The target is a SnoaL-like domain-containing protein from Actinomycetota, possibly a single domain of it, with the sequence: MSRENVEIVRRIYAAWVAGSPVESDLLDSEIEWVNPEDAVETGVRRGRGAFASVAESLGDTFGDLRVDFERFIDVGDRVVVIGTMRGHGRGSGIEIERRQGYVWTIRDGRAVRFEWFSDPGAALEAAGLDRDR

The starting design is a helical minibinder of 66 residues: MTDVEKFKIAYEELYLVLGRDEFREKMEKFAEKNVSKKTLELFKSHKGGDKESFEAFLEDLEEKEQ

The site has two flanks. On one, a target loop from E37 to E41 presents the nonpolar V40 among acidic side chains, and binder Y11, Y15, R20, F23 and K51 gather around it. On the other, binder E13 hydrogen bonds to the target turn at G91 and S92, while binder L14, K26 and F30 cover the nearby strand residue I94. Between them, a binder loop carrying L16, V17 and L18 meets a hydrophobic surface formed by target V54, L58, F62, M85 and I96. All structures and effects described here come from computational prediction, and none has been confirmed by experiment.

Each variant is built on and compared with the current lead, initially the starting design. Mutations always refer to the binder.

The variant G19Y, D50E, K51Q scores below the current lead. In place of a loop glycine that only grazes the target, Y19 lies against target D38, R98 and W116 to S118 and hydrogen bonds to Q100. However, Q51 gives up the lysine's salt bridge to target E41 and its backbone hydrogen bond to V40, and E50 makes no lasting contact. These losses, or the cost of accommodating a large ring, may outweigh the gains.

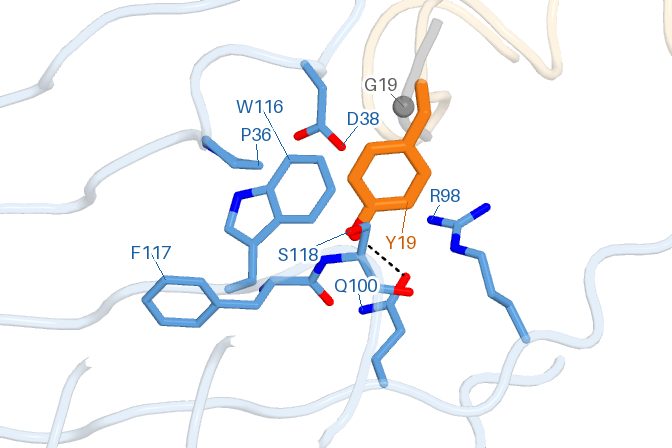
G19Y is shown near target D38, R98, Q100 and W116, with the old residue in gray, the new one in orange and target residues in blue. Dashes in these pictures mark polar contacts in a single prediction; a bond that most other predictions lack is treated as absent in the text.

Together, A10G, R20H and F23L are computed to be unfavorable. At the start of helix 2, R20 hydrogen bonds to the backbone of target E37 and A39; the shorter histidine loses these bonds while keeping the main-chain link to D38. L23 still meets target V40, and position 10 remains peripheral. The lost arginine bonds are a plausible cause, although glycine could also destabilize helix 1.

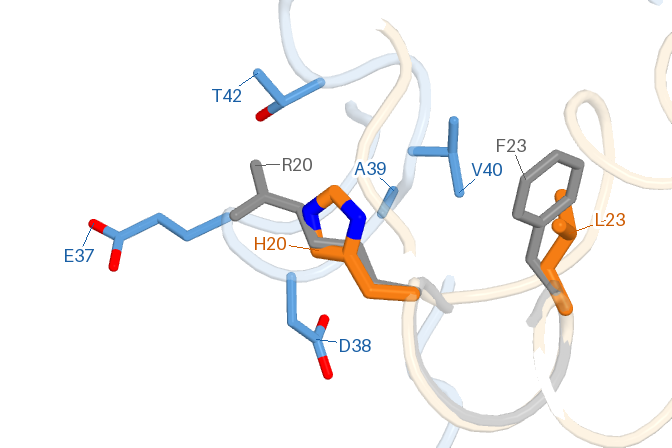
R20H and F23L are shown beside target E37, D38, A39 and V40.

D60E is computed to be neutral and is not retained. Neither acid makes a persistent target contact from this position in helix 4, consistent with the lack of effect.

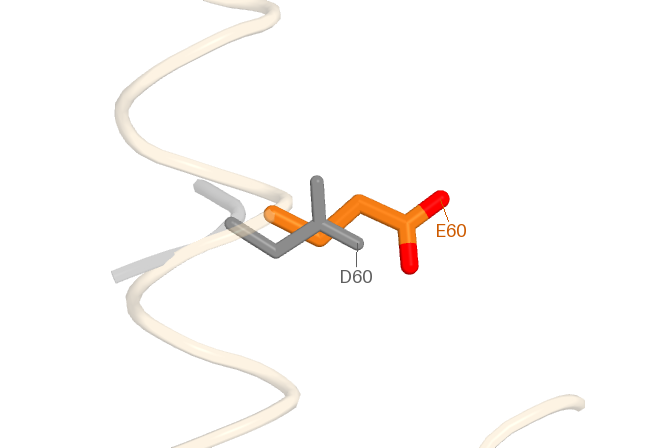
D60E is shown with no target residue near enough to be drawn.

Combining Y15W, V17W and F23V is expected to reduce affinity sharply. W15 keeps the contacts with target V40 and E41, V23 still touches V40, and W17 extends to target V54 and L58 as binder L16 loses L58. The contacts do not explain so large a decline. Crowding by the tryptophans or poorer packing around the small V23 is possible, but neither is isolated.

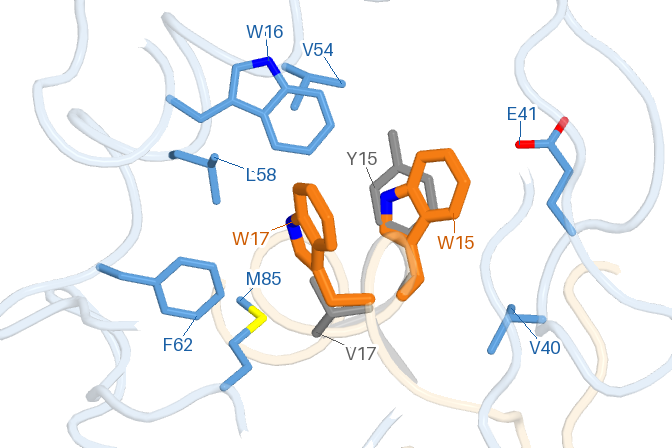
V17W and Y15W are shown with target V40, E41, L58, F62 and M85.

The variant E13Q, L18F, F23E scores far below the current lead. The binder shifts on the target, Q13 loses the hydrogen bonds to the backbone of target G91 and S92 in favor of T61 and R90, and F18 rests on target R98 instead of I96. E23 loses hold of target V40, as does binder Y11. A carboxylate is probably a poor substitute for a ring beside this valine and its acidic neighbors, though any of the mutations may contribute.

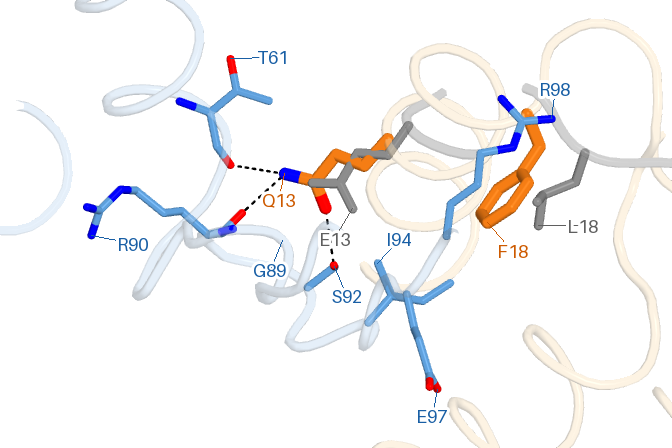
E13Q and L18F are shown near target T61, R90, S92 and R98, with the old binder superimposed on the new pose.

G19T is expected to enhance affinity and becomes part of the current lead. Threonine settles against target D38, which glycine only brushes. Nearby, binder V17 gains contact with target L58 and moves its backbone hydrogen bond from Q100 to R98. The benefit belongs to this single mutation, perhaps because a small branched side chain fills a gap and restricts a flexible loop without demanding much room.

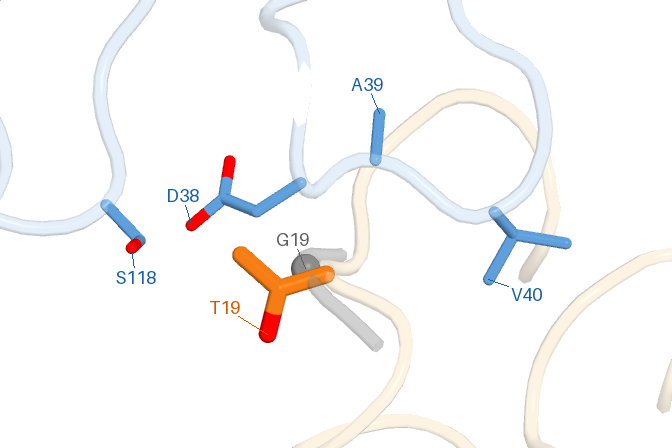
G19T is shown next to target D38, A39, V40 and S118.

The set E13D, R20L, F30S is computed to be unfavorable. D13 preserves hydrogen bonds to target G91 and S92, but leucine has no side-chain donor to replace the arginine's bonds to the backbone of target E37 and A39. In helix 2, S30 retains target I94 and loses S92. The losses at positions 20 and 30 seem the likelier causes.

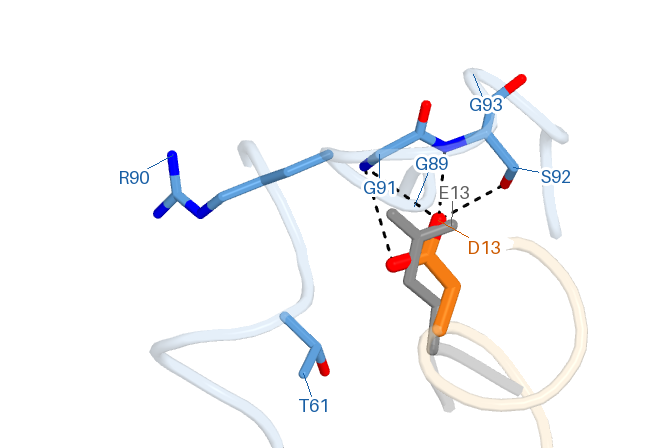
E13D is shown with target T61 and the segment from G89 to G93.

With E13D, Y15R and T39S, the design scores above the current lead, and all three mutations are carried forward. At the end of helix 1, R15 adds a salt bridge to target E41, against which the tyrosine simply rests, and binder Y11 gains a hydrogen bond to the same glutamate. D13 maintains the bonds to target G91 and S92, while S39 in helix 3 has no stable target contact. The new charge pair may drive the gain despite the nearby positive charge of target R45, but its contribution is not tested alone.

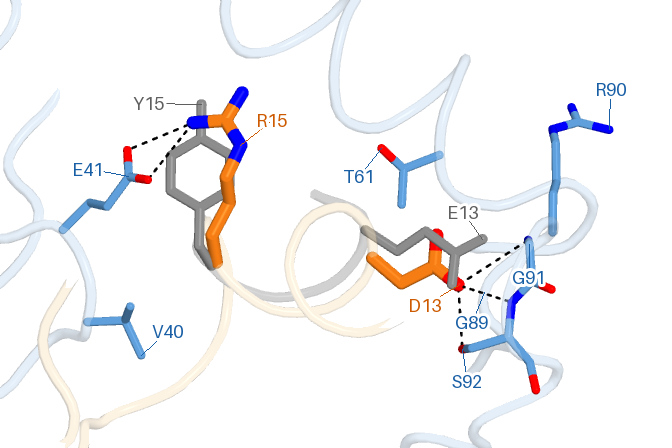
E13D and Y15R are shown with target E41, T61, G91 and S92.

E12Y leaves predicted affinity about the same and is not adopted. Glutamate and tyrosine alike only skim target T61 from helix 1, so the ring appears to find no useful surface.

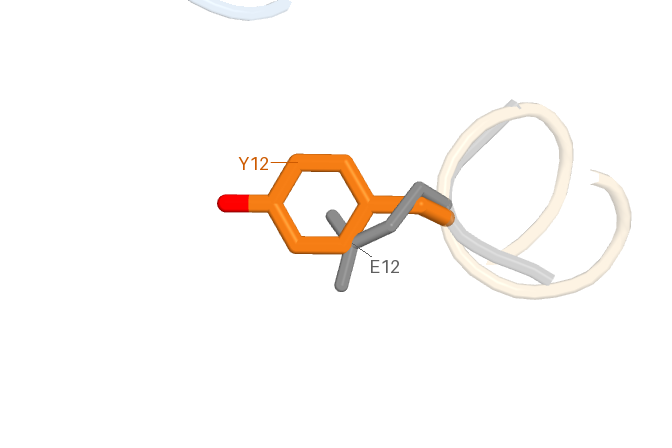
E12Y is shown without target residues, none being close enough to draw.

Introducing L18Q, F23H and F30Y is expected to reduce affinity. Q18 keeps the main-chain hydrogen bond to target V40 but loses the leucine's contact with I96. H23 and Y30 retain their predecessors' partners, while binder Y11 disengages from target V40 and E41. Each mutation adds polarity against a nonpolar target side chain, which may carry a cost for shedding water even where contact persists.

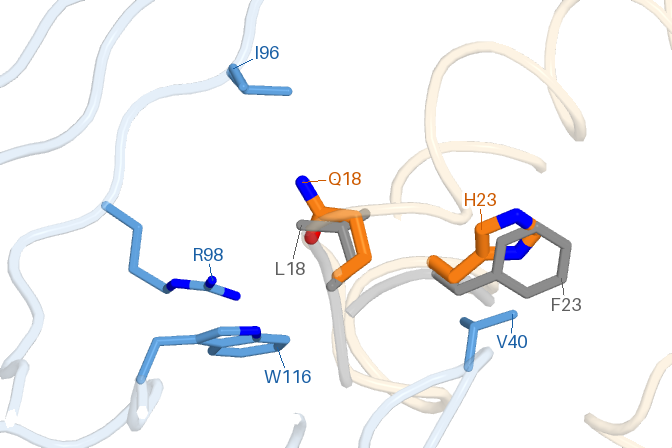
L18Q and F23H are shown among target V40, I96, R98 and W116.

Y11F scores about level with the current lead, which keeps its tyrosine. The ring still lies on target V40, and removing the hydroxyl eliminates the hydrogen bond to E41. That bond therefore seems to contribute little.

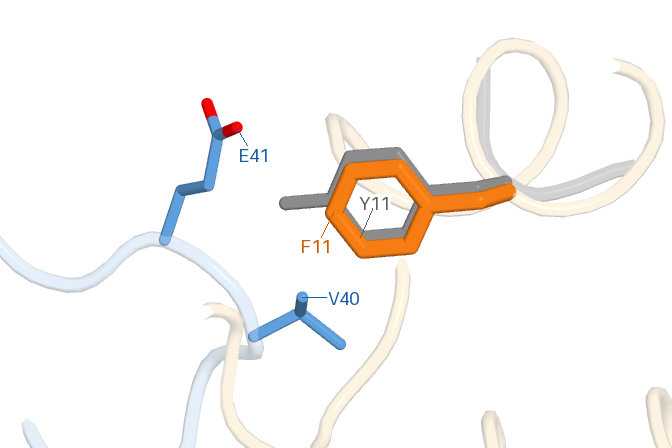
Y11F is shown beside target V40 and E41.

V17M is computed to make little difference, and valine stays. Methionine keeps target M85 and the backbone hydrogen bond to R98, while exchanging F62 for L58 and W116. One set of hydrophobic contacts apparently substitutes for another.

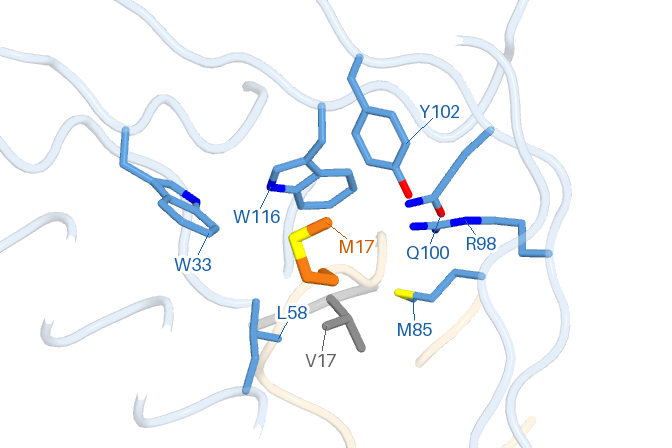
V17M is shown with target L58, M85, R98 and W116.

The combination D13S, L14I, T19H is computed to be strongly unfavorable. S13 still hydrogen bonds to target S92, but loses the bonds to the backbone of G91 and S92 and the contacts with T61 and G89. I14 remains on target I94, and H19 adds hydrogen bonds to target D38 and S118. A carboxylate is well suited to the backbone amides of a turn, so its removal is a reasonable explanation. Bulk at position 19 or altered branching at position 14 could also matter.

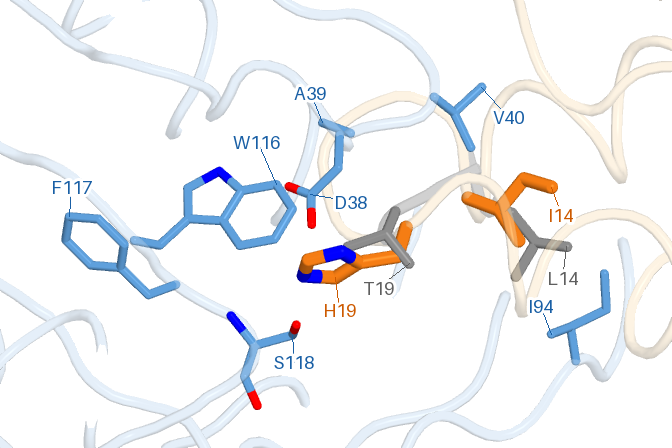
T19H and L14I are shown near target D38, I94, W116 and S118.

E25K is expected to leave affinity essentially unchanged and is set aside. This helix 2 position does not engage the target with either charge, which probably explains why the reversal is tolerated.

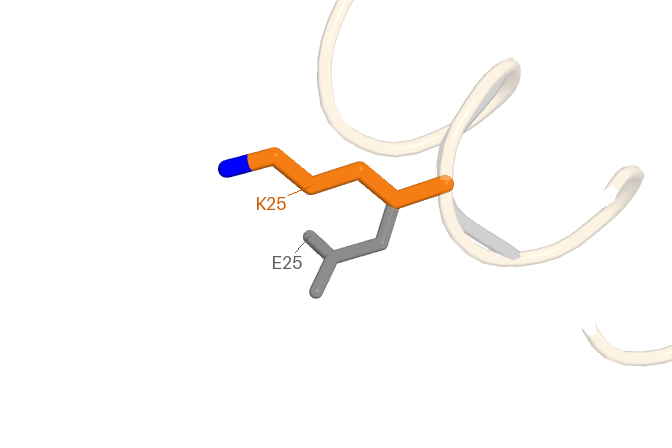
E25K is shown with no target residue within drawing range.

K26W scores below the current lead. Tryptophan keeps the contact with target I94 and the hydrogen bond to the backbone of E95, and spreads onto I96 and R98. Meanwhile, binder L18 loses target I96 and binder K51 loses target E41. The ring may displace L18 from a surface it already covers well, so a side chain that touches more of the target need not improve the interface.

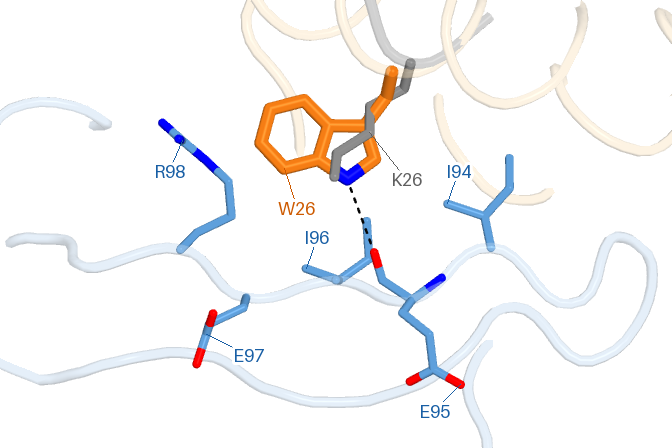
K26W is shown along target residues I94 to R98.

Jointly, E12R, R15N and D50K are expected to reduce affinity. N15 still touches target E41 but cannot form a salt bridge, and positions 12 and 50 remain at the margin of the interface. Binder K51 acquires its own salt bridge to E41, without rescuing the variant. This supports a role for the charge at position 15, although the two charge reversals may share responsibility.

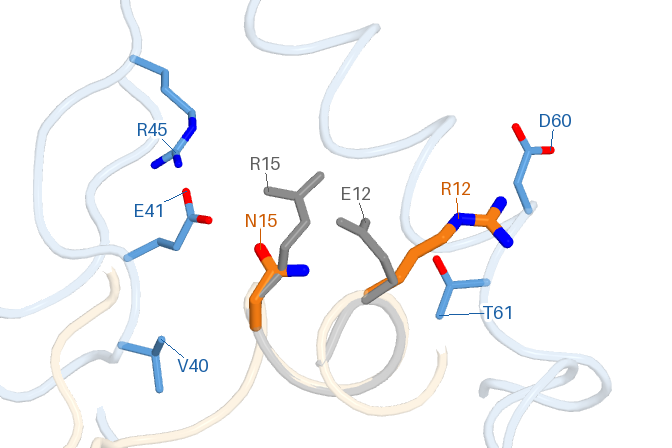
R15N and E12R are shown with target E41, R45, D60 and T61.

H46A scores much like the current lead and is not kept. Neither histidine nor alanine holds a target contact from this binder loop, and the accompanying loss of contact between binder I9 and target S92 has no evident cost.

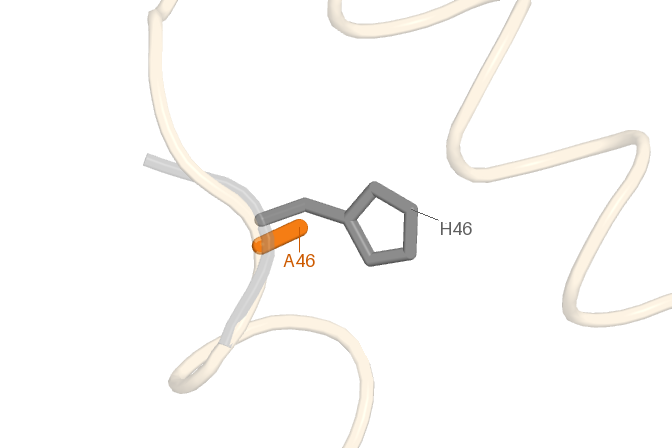
H46A is shown alone, as no target residue lies close enough to include.

The best design overall carries E13D, Y15R, G19T and T39S. It scores above the starting design, and its interface is predicted with confidence. Its sequence is: MTDVEKFKIAYEDLRLVLTRDEFREKMEKFAEKNVSKKSLELFKSHKGGDKESFEAFLEDLEEKEQ

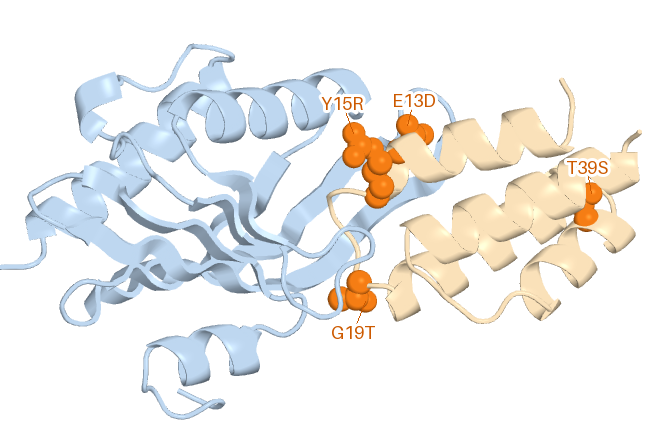
The final complex is shown with the target in pale blue, the binder in pale orange and the side chains that differ from the start as orange spheres.

The predictions favor a binder that holds both flanks with polar groups and keeps nonpolar side chains between them. At the target's G91 and S92 turn, they favor a carboxylate at binder position 13, either aspartate or glutamate. At the acidic loop, they favor binder R15 paired with target E41, binder R20 bonded to the backbone of target E37 and A39, and a compact threonine at position 19 against target D38. Only the threonine's benefit is isolated; the other preferences are inferred from combined mutations.

The modelled hydrophobic contacts rest on binder L16 and V17 against target L58, F62 and M85, binder L14, L18 and F30 against target I94 and I96, and binder Y11 and F23 against target V40. Methionine serves about equally at position 17, as does phenylalanine at 11, and single mutations at the outlying positions 12, 25, 46 and 60 offer no computed gain. The predictions argue against tryptophan in place of K26. Less directly, they disfavor removing the charges at 13, 15 or 20, placing polar side chains at 18 or 23, and introducing aromatic rings at 17 to 19, even when those rings add contacts.